Student: The target is a glyoxalase/fosfomycin resistance/dioxygenase domain-containing protein from the Bacteroidota/Chlorobiota group: MFANNSKESTSEIEAFSISLNVKDVAASKAFYEKLGFSALDGQGGVEQKWLIMQNGKAKVGLFQGFFPQNTITINPKDARSMFKGATDSGLKATFSTGMDKSEGPASFTLLDPDGNSILIDQHK

The starting design is a 63-residue minibinder: SLYKELRRAAAEVLRLKEEKKKATREVTRAGYHMASAINGGDEAVERAVEELKKIIERIRAMN

The two are predicted to dock like this:
């Protein structure tokens, strides 16, 4: 992180989570239950092919049929600054929303060098 | 509840995926809105429901 500390094209990260591309959400649910995770009440389920597992501070999303790869979600204070920094550095967003507005919710996605999906997601 | 609405919309997106082979990009976009709701509270869930409804309409319009 050499000169990046002086750039206005980065942001503090407030939270993150992981959304797994699973082949069988019921099998994955049972697996994470053995590790002490529980499904969050009211947030999807096996029949809906997605649900959120939680153990303490860890949240793991299980998604069957939505993603071609696993997705890491990063929640920055300023996704628009990160978007500018990413595009100025030659990275290409695969999806974006809200980047044409100066404030409010905004997000964009990247693929990392290994093909993992990165969702940069500002809620407010 | 908002999560019941989101569950219903997510199920419809997956159902339409089987009917519309070229809908894969829209299905992935739906996944991103659902992932956004993990840490986003009720407002993110509301946005996800709204966006999934738009995605459903776009997929239904594909031919």
């Amino acid at each position: 992180m050499f000169a990046n500390n002086s750039k206005e094209s980065t942001s503090e990260i407030e939270a993150f989570s992981i959304s797994l591309n699973v082949k069988d959400v019921a099998a994955s649910k049972a697996f994470y239950e053995k590790l002490g995770f529980s499904a969050l009440d009211g947030q999807g389920g096996v029949e809906q092919k997605w649900l959120i597992m939680q153990n303490g501070k860890a949240k793991v999303g299980l998604f069957q049929g939505f993603f071609p790869q696993n997705t890491i979600t990063i929640n920055p204070k300023d996704a628009r600054s990160m978007f500018k920094g990413a595009t100025d550095s030659g990275l290409k967003a695969t999806f974006s929303t809200g980047m044409d507005k100066s404030e409010g919710p905004a997000s964009f996605t990247l693929l990392d060098p290994d093909g993992n999906s990165i969702l940069i997601d500002q809620h407010k | 509840s908002l999560y019941k609405e989101l569950r219903r919309a997510a199920a419809e997106v997956l159902r339409l995926k089987e009917e519309k082979k070229k809908a894969t990009r829209e299905v992935t976009r739906a996944g991103y809105h659902m992932a956004s709701a993990i840490n986003g509270g009720d407002e993110a869930v509301e946005r996800a429901v709204e966006e999934l409804k738009k995605i459903i309409e776009r997929i239904r319009a594909m031919n």

Where do they meet?

Tutor: The binder's helices lie across target strands bearing Trp50, Phe63 and Phe95, and loops bearing Gln43, Phe66 and His123. All structures and outcomes here are computed predictions, with no binding measured.

Student: The first step is Ile38Val, in helix 2. Isoleucine touches target Ile52 and Lys59, with a backbone hydrogen bond to the latter. Is valine predicted to be an improvement?

Tutor: Yes, and it becomes the running best. Val38 packs against target Trp50 and Ile52, while binder Tyr3 gains target Trp50 and binder Asn39 bonds to target Ser17. The smaller side chain may let its neighbours settle.

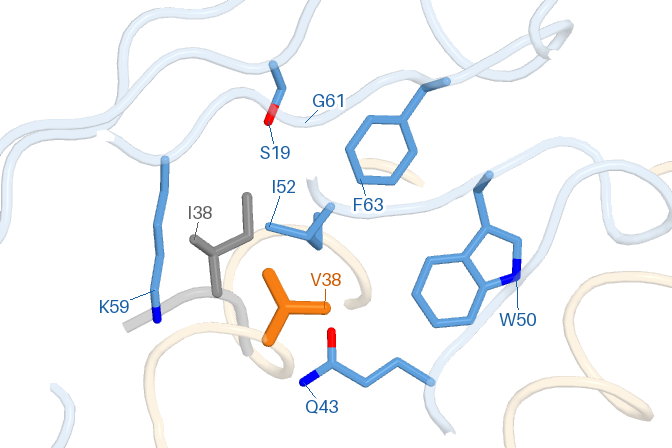
Ile38Val near target Trp50, Ile52 and Lys59, with the old side chain gray, the new orange and target residues blue. Here and below, any dashes link polar atoms that lie close in one sampled model; the text follows the consensus of the predictions, so the two can differ.

Student: Binder Asn39 hydrogen-bonds to target Ser17, Lys59 and His123. Does Asn39Gly strengthen or weaken the modelled complex?

Tutor: It weakens it. Glycine only grazes target Lys59 and His123, so losing the polar side chain probably matters.

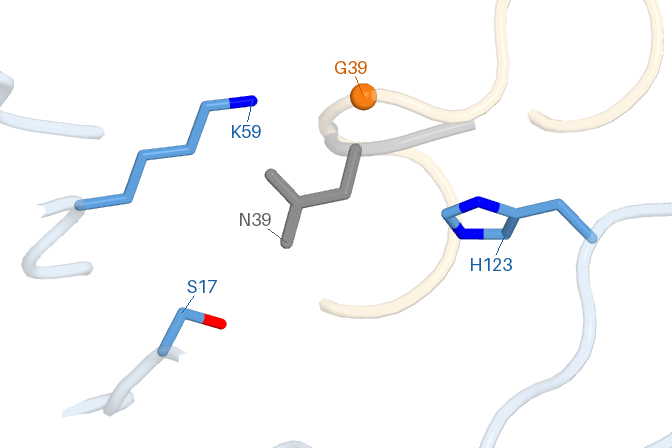
Asn39Gly beside target Ser17, Lys59 and His123.

Student: Val27, in helix 2, rests on target Phe66. Is Val27Ile expected to help, hurt or be neutral?

Tutor: It hurts badly, and the binder can no longer be placed with confidence. There may be no room for the extra carbon.

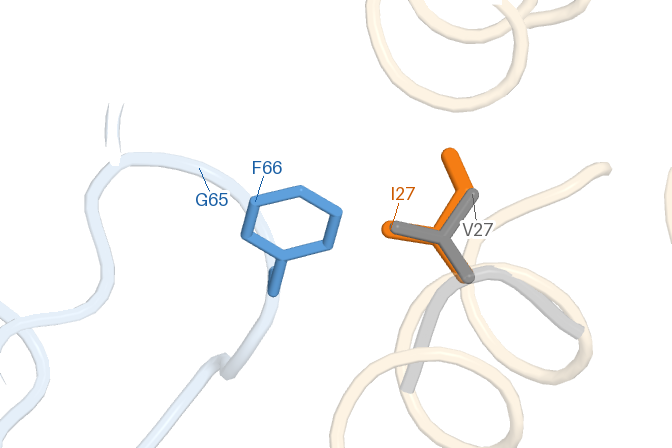
Val27Ile beside target Gly65 and Phe66.

Student: Binder Gly31 brushes target Phe63, Phe66 and Phe67. Is Gly31Met a predicted improvement?

Tutor: No, a large step backward, with no reliable binding pose. Glycine probably lets the helix approach these rings more closely than methionine allows.

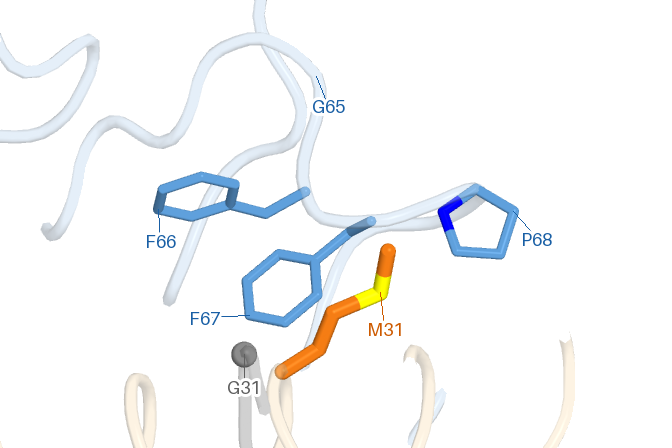
Gly31Met beside target Phe66, Phe67 and Pro68.

Student: Tyr3, in helix 1, contacts target Gly42, Gln43 and Trp50, hydrogen-bonding to Gln43. Does Tyr3His strengthen or weaken predicted binding?

Tutor: It weakens it. Histidine touches target Gln43 and bonds to the Gly42 backbone but loses Trp50, perhaps because its ring is smaller. Binder Arg7 also loses target Gln43.

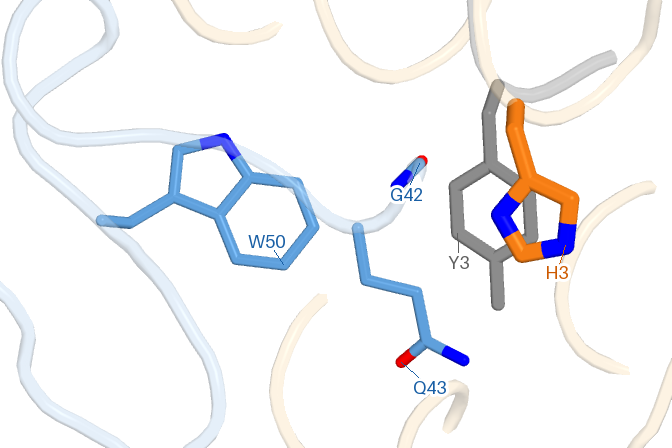
Tyr3His beside target Gly42, Gln43 and Trp50.

Student: Arg47, in helix 3, lies against target Pro105. How does the prediction rate Arg47Ser?

Tutor: It hurts. Serine makes no lasting target contact, probably for lack of reach. Farther away, binder Tyr3 trades target Gln43 for Leu40 and Ile52.

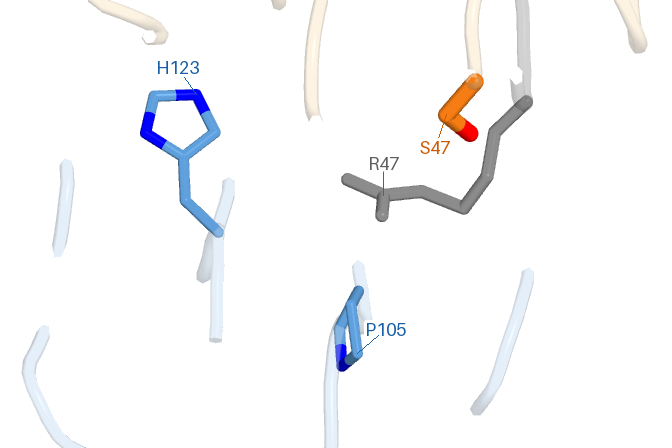
Arg47Ser beside target Pro105 and His123.

Student: Tyr3Ala removes the ring that meets target Gly42, Gln43 and Trp50. Is it predicted to improve on the running best?

Tutor: No, it is far worse, and the binder's placement becomes uncertain. Together with histidine, this suggests that a large ring anchors this end of helix 1.

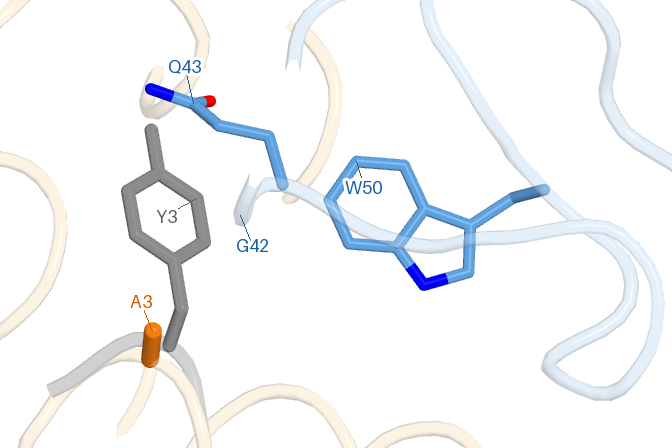
Tyr3Ala beside target Gly42, Gln43 and Trp50.

Student: At that same patch, does Tyr3Trp strengthen or weaken the computed complex?

Tutor: It strengthens it, and joins Val38 in the running best. Tryptophan packs against target Gln43 and Trp50 without tyrosine's hydrogen bond. Its broader aromatic face may compensate.

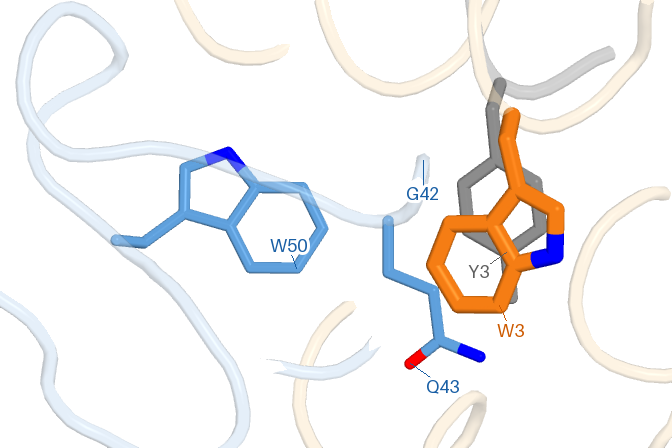
Tyr3Trp beside target Gly42, Gln43 and Trp50.

Student: Lys21, in a binder loop, has no persistent target contact. Should we expect Lys21Pro to help, hurt or be neutral?

Tutor: It helps in the prediction and is carried forward. Proline also stays clear of the target, and binder Asn39 loses its bond to target Lys59, so contacts don't explain the gain. Proline might stiffen the loop.

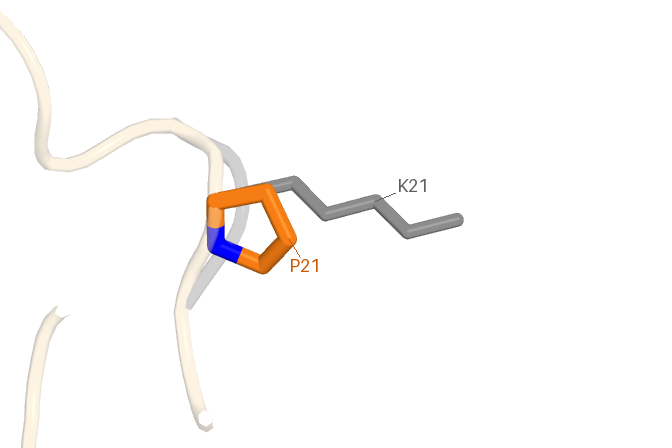
Lys21Pro, with no target residue near enough to draw.

Student: Binder Trp3 now sits against target Gln43 and Trp50. Is reverting with Trp3Tyr a predicted improvement?

Tutor: No, roughly equal, so tryptophan stays. Tyrosine recovers target Gly42 and the Gln43 hydrogen bond, with mixed changes elsewhere. With binder Pro21 present, either large ring seems to serve.

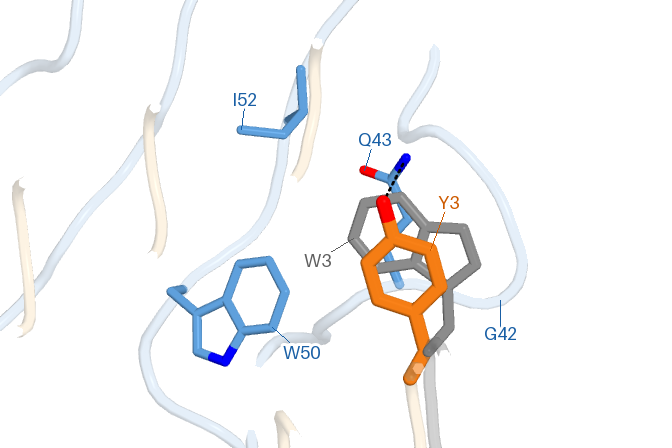
Trp3Tyr beside target Gly42, Gln43, Trp50 and Ile52.

Student: Binder Asn39 now bonds to target Asn75 and, through its backbone, His123. Does Asn39Thr strengthen or weaken modelled binding?

Tutor: Neither, so asparagine stays. Threonine packs against target His123 and hydrogen-bonds to it. Unlike glycine, it offers a polar side chain, which may suffice.

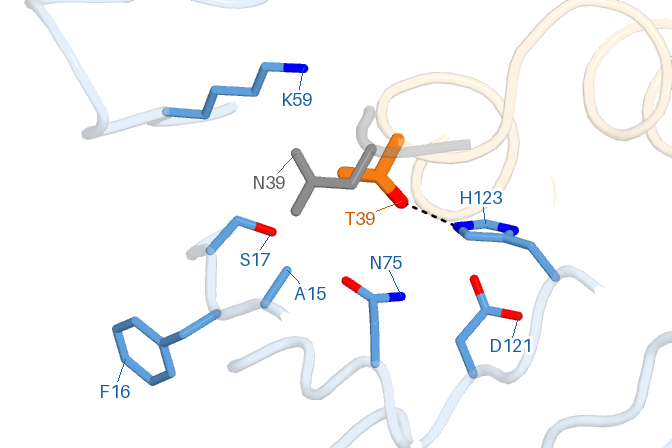
Asn39Thr beside target Lys59, Asn75 and His123.

Student: Leu14, in helix 1, touches target Lys49, Gly65 and Phe66. Is Leu14Tyr predicted to help or hurt?

Tutor: It hurts. Tyrosine keeps target Lys49 and Phe66 but loses Gly65, while binder Arg7 and Ala10 lose target Gln43 and Phe66, respectively. The bulky ring may shift the helix.

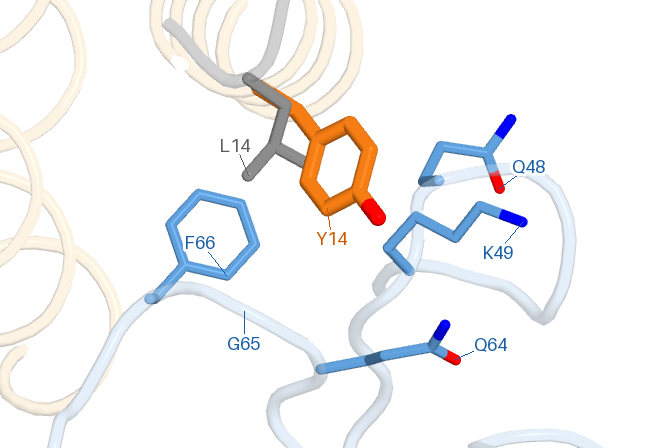
Leu14Tyr beside target Lys49, Gly65 and Phe66.

Student: Leu14Val shortens the side chain facing those same target residues, Lys49, Gly65 and Phe66. Is that a computed improvement?

Tutor: No, a large step backward. The losses resemble tyrosine's, so contacts don't explain the greater drop. Valine's shorter reach and weaker helix preference may contribute.

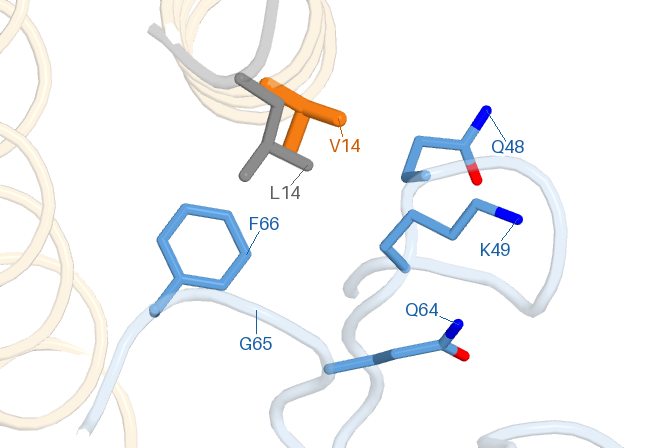
Leu14Val beside target Lys49, Gly65 and Phe66.

Student: Leu6, also in helix 1, leans on target Trp50. Does Leu6Val strengthen or weaken the predicted complex?

Tutor: Neither, and leucine is retained. Valine still reaches target Trp50, so a smaller hydrophobic group appears adequate here.

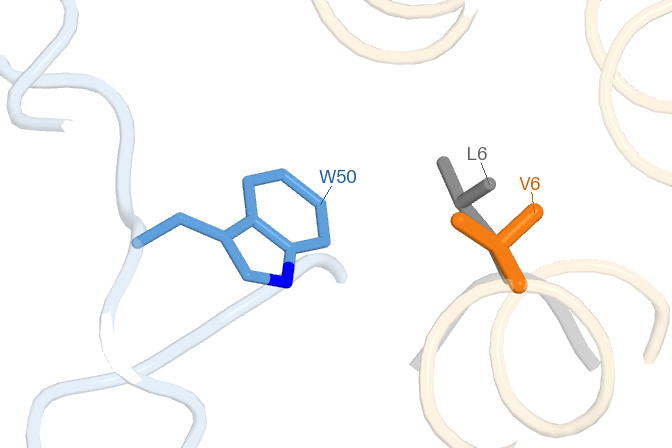
Leu6Val beside target Trp50.

Student: Ala35, in helix 2, lightly contacts target Ser19, Phe63, Phe67, Thr73 and Leu119. How does Ala35Thr rate?

Tutor: Neutral in the prediction, so it isn't kept. Threonine bonds to target Ser19 and packs against Thr73 and Leu119. Losses elsewhere, including binder Asn39's bond to target Asn75, may offset this.

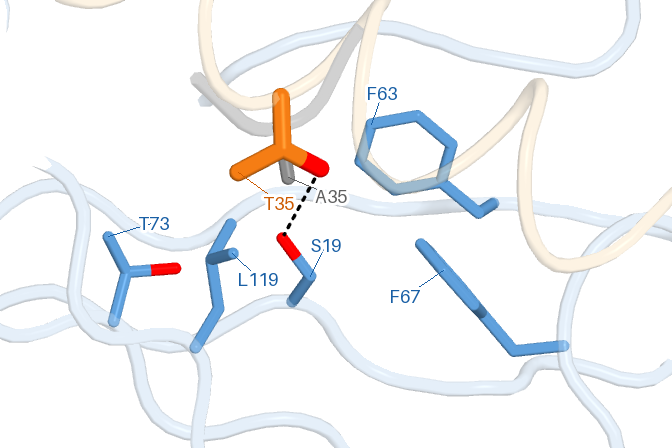
Ala35Thr beside target Ser19, Thr73 and Leu119.

Student: Tyr32, in helix 2, contacts target Phe67, Thr71, Phe95 and Thr109, and hydrogen-bonds to Ser117. Is Tyr32Ser predicted to improve on the running best?

Tutor: No, roughly equal, and tyrosine stays. Serine merely skims target Phe67 and Leu119. The contacts don't explain why losing so much packing costs so little.

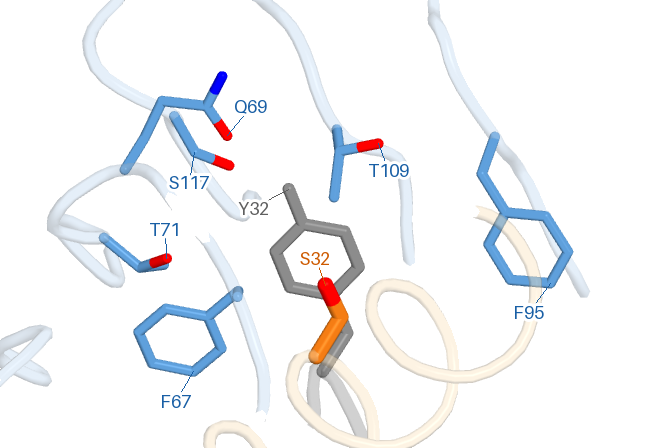
Tyr32Ser beside target Phe67, Phe95 and Ser117.

Student: Which design is best overall?

Tutor: The one with the mutations Ile38Val, Tyr3Trp and Lys21Pro, predicted to be far better than the start, with a confident interface: SLWKELRRAAAEVLRLKEEKPKATREVTRAGYHMASAVNGGDEAVERAVEELKKIIERIRAMN

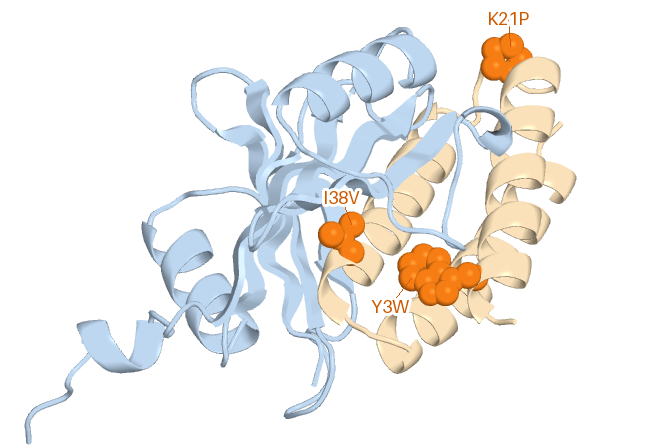
The final complex, with the target pale blue, the binder pale orange and the changed side chains as orange spheres.

Student: What does this target want from a binder?

Tutor: The predictions favor a large aromatic at binder position 3, against target Gln43 and Trp50, and valine over isoleucine at 38, near target Ile52. Around target Phe66, they favor binder Leu14, Val27 and Gly31. They also prefer asparagine or threonine at binder position 39, arginine at 47 reaching target Pro105, and proline in the loop at 21. Binder positions 6, 32 and 35 tolerate the substitutions tried.

They argue against shrinking binder positions 3 or 47, stripping the side chain from 39, swapping Leu14 for tyrosine or valine, and adding bulk at 27 or 31.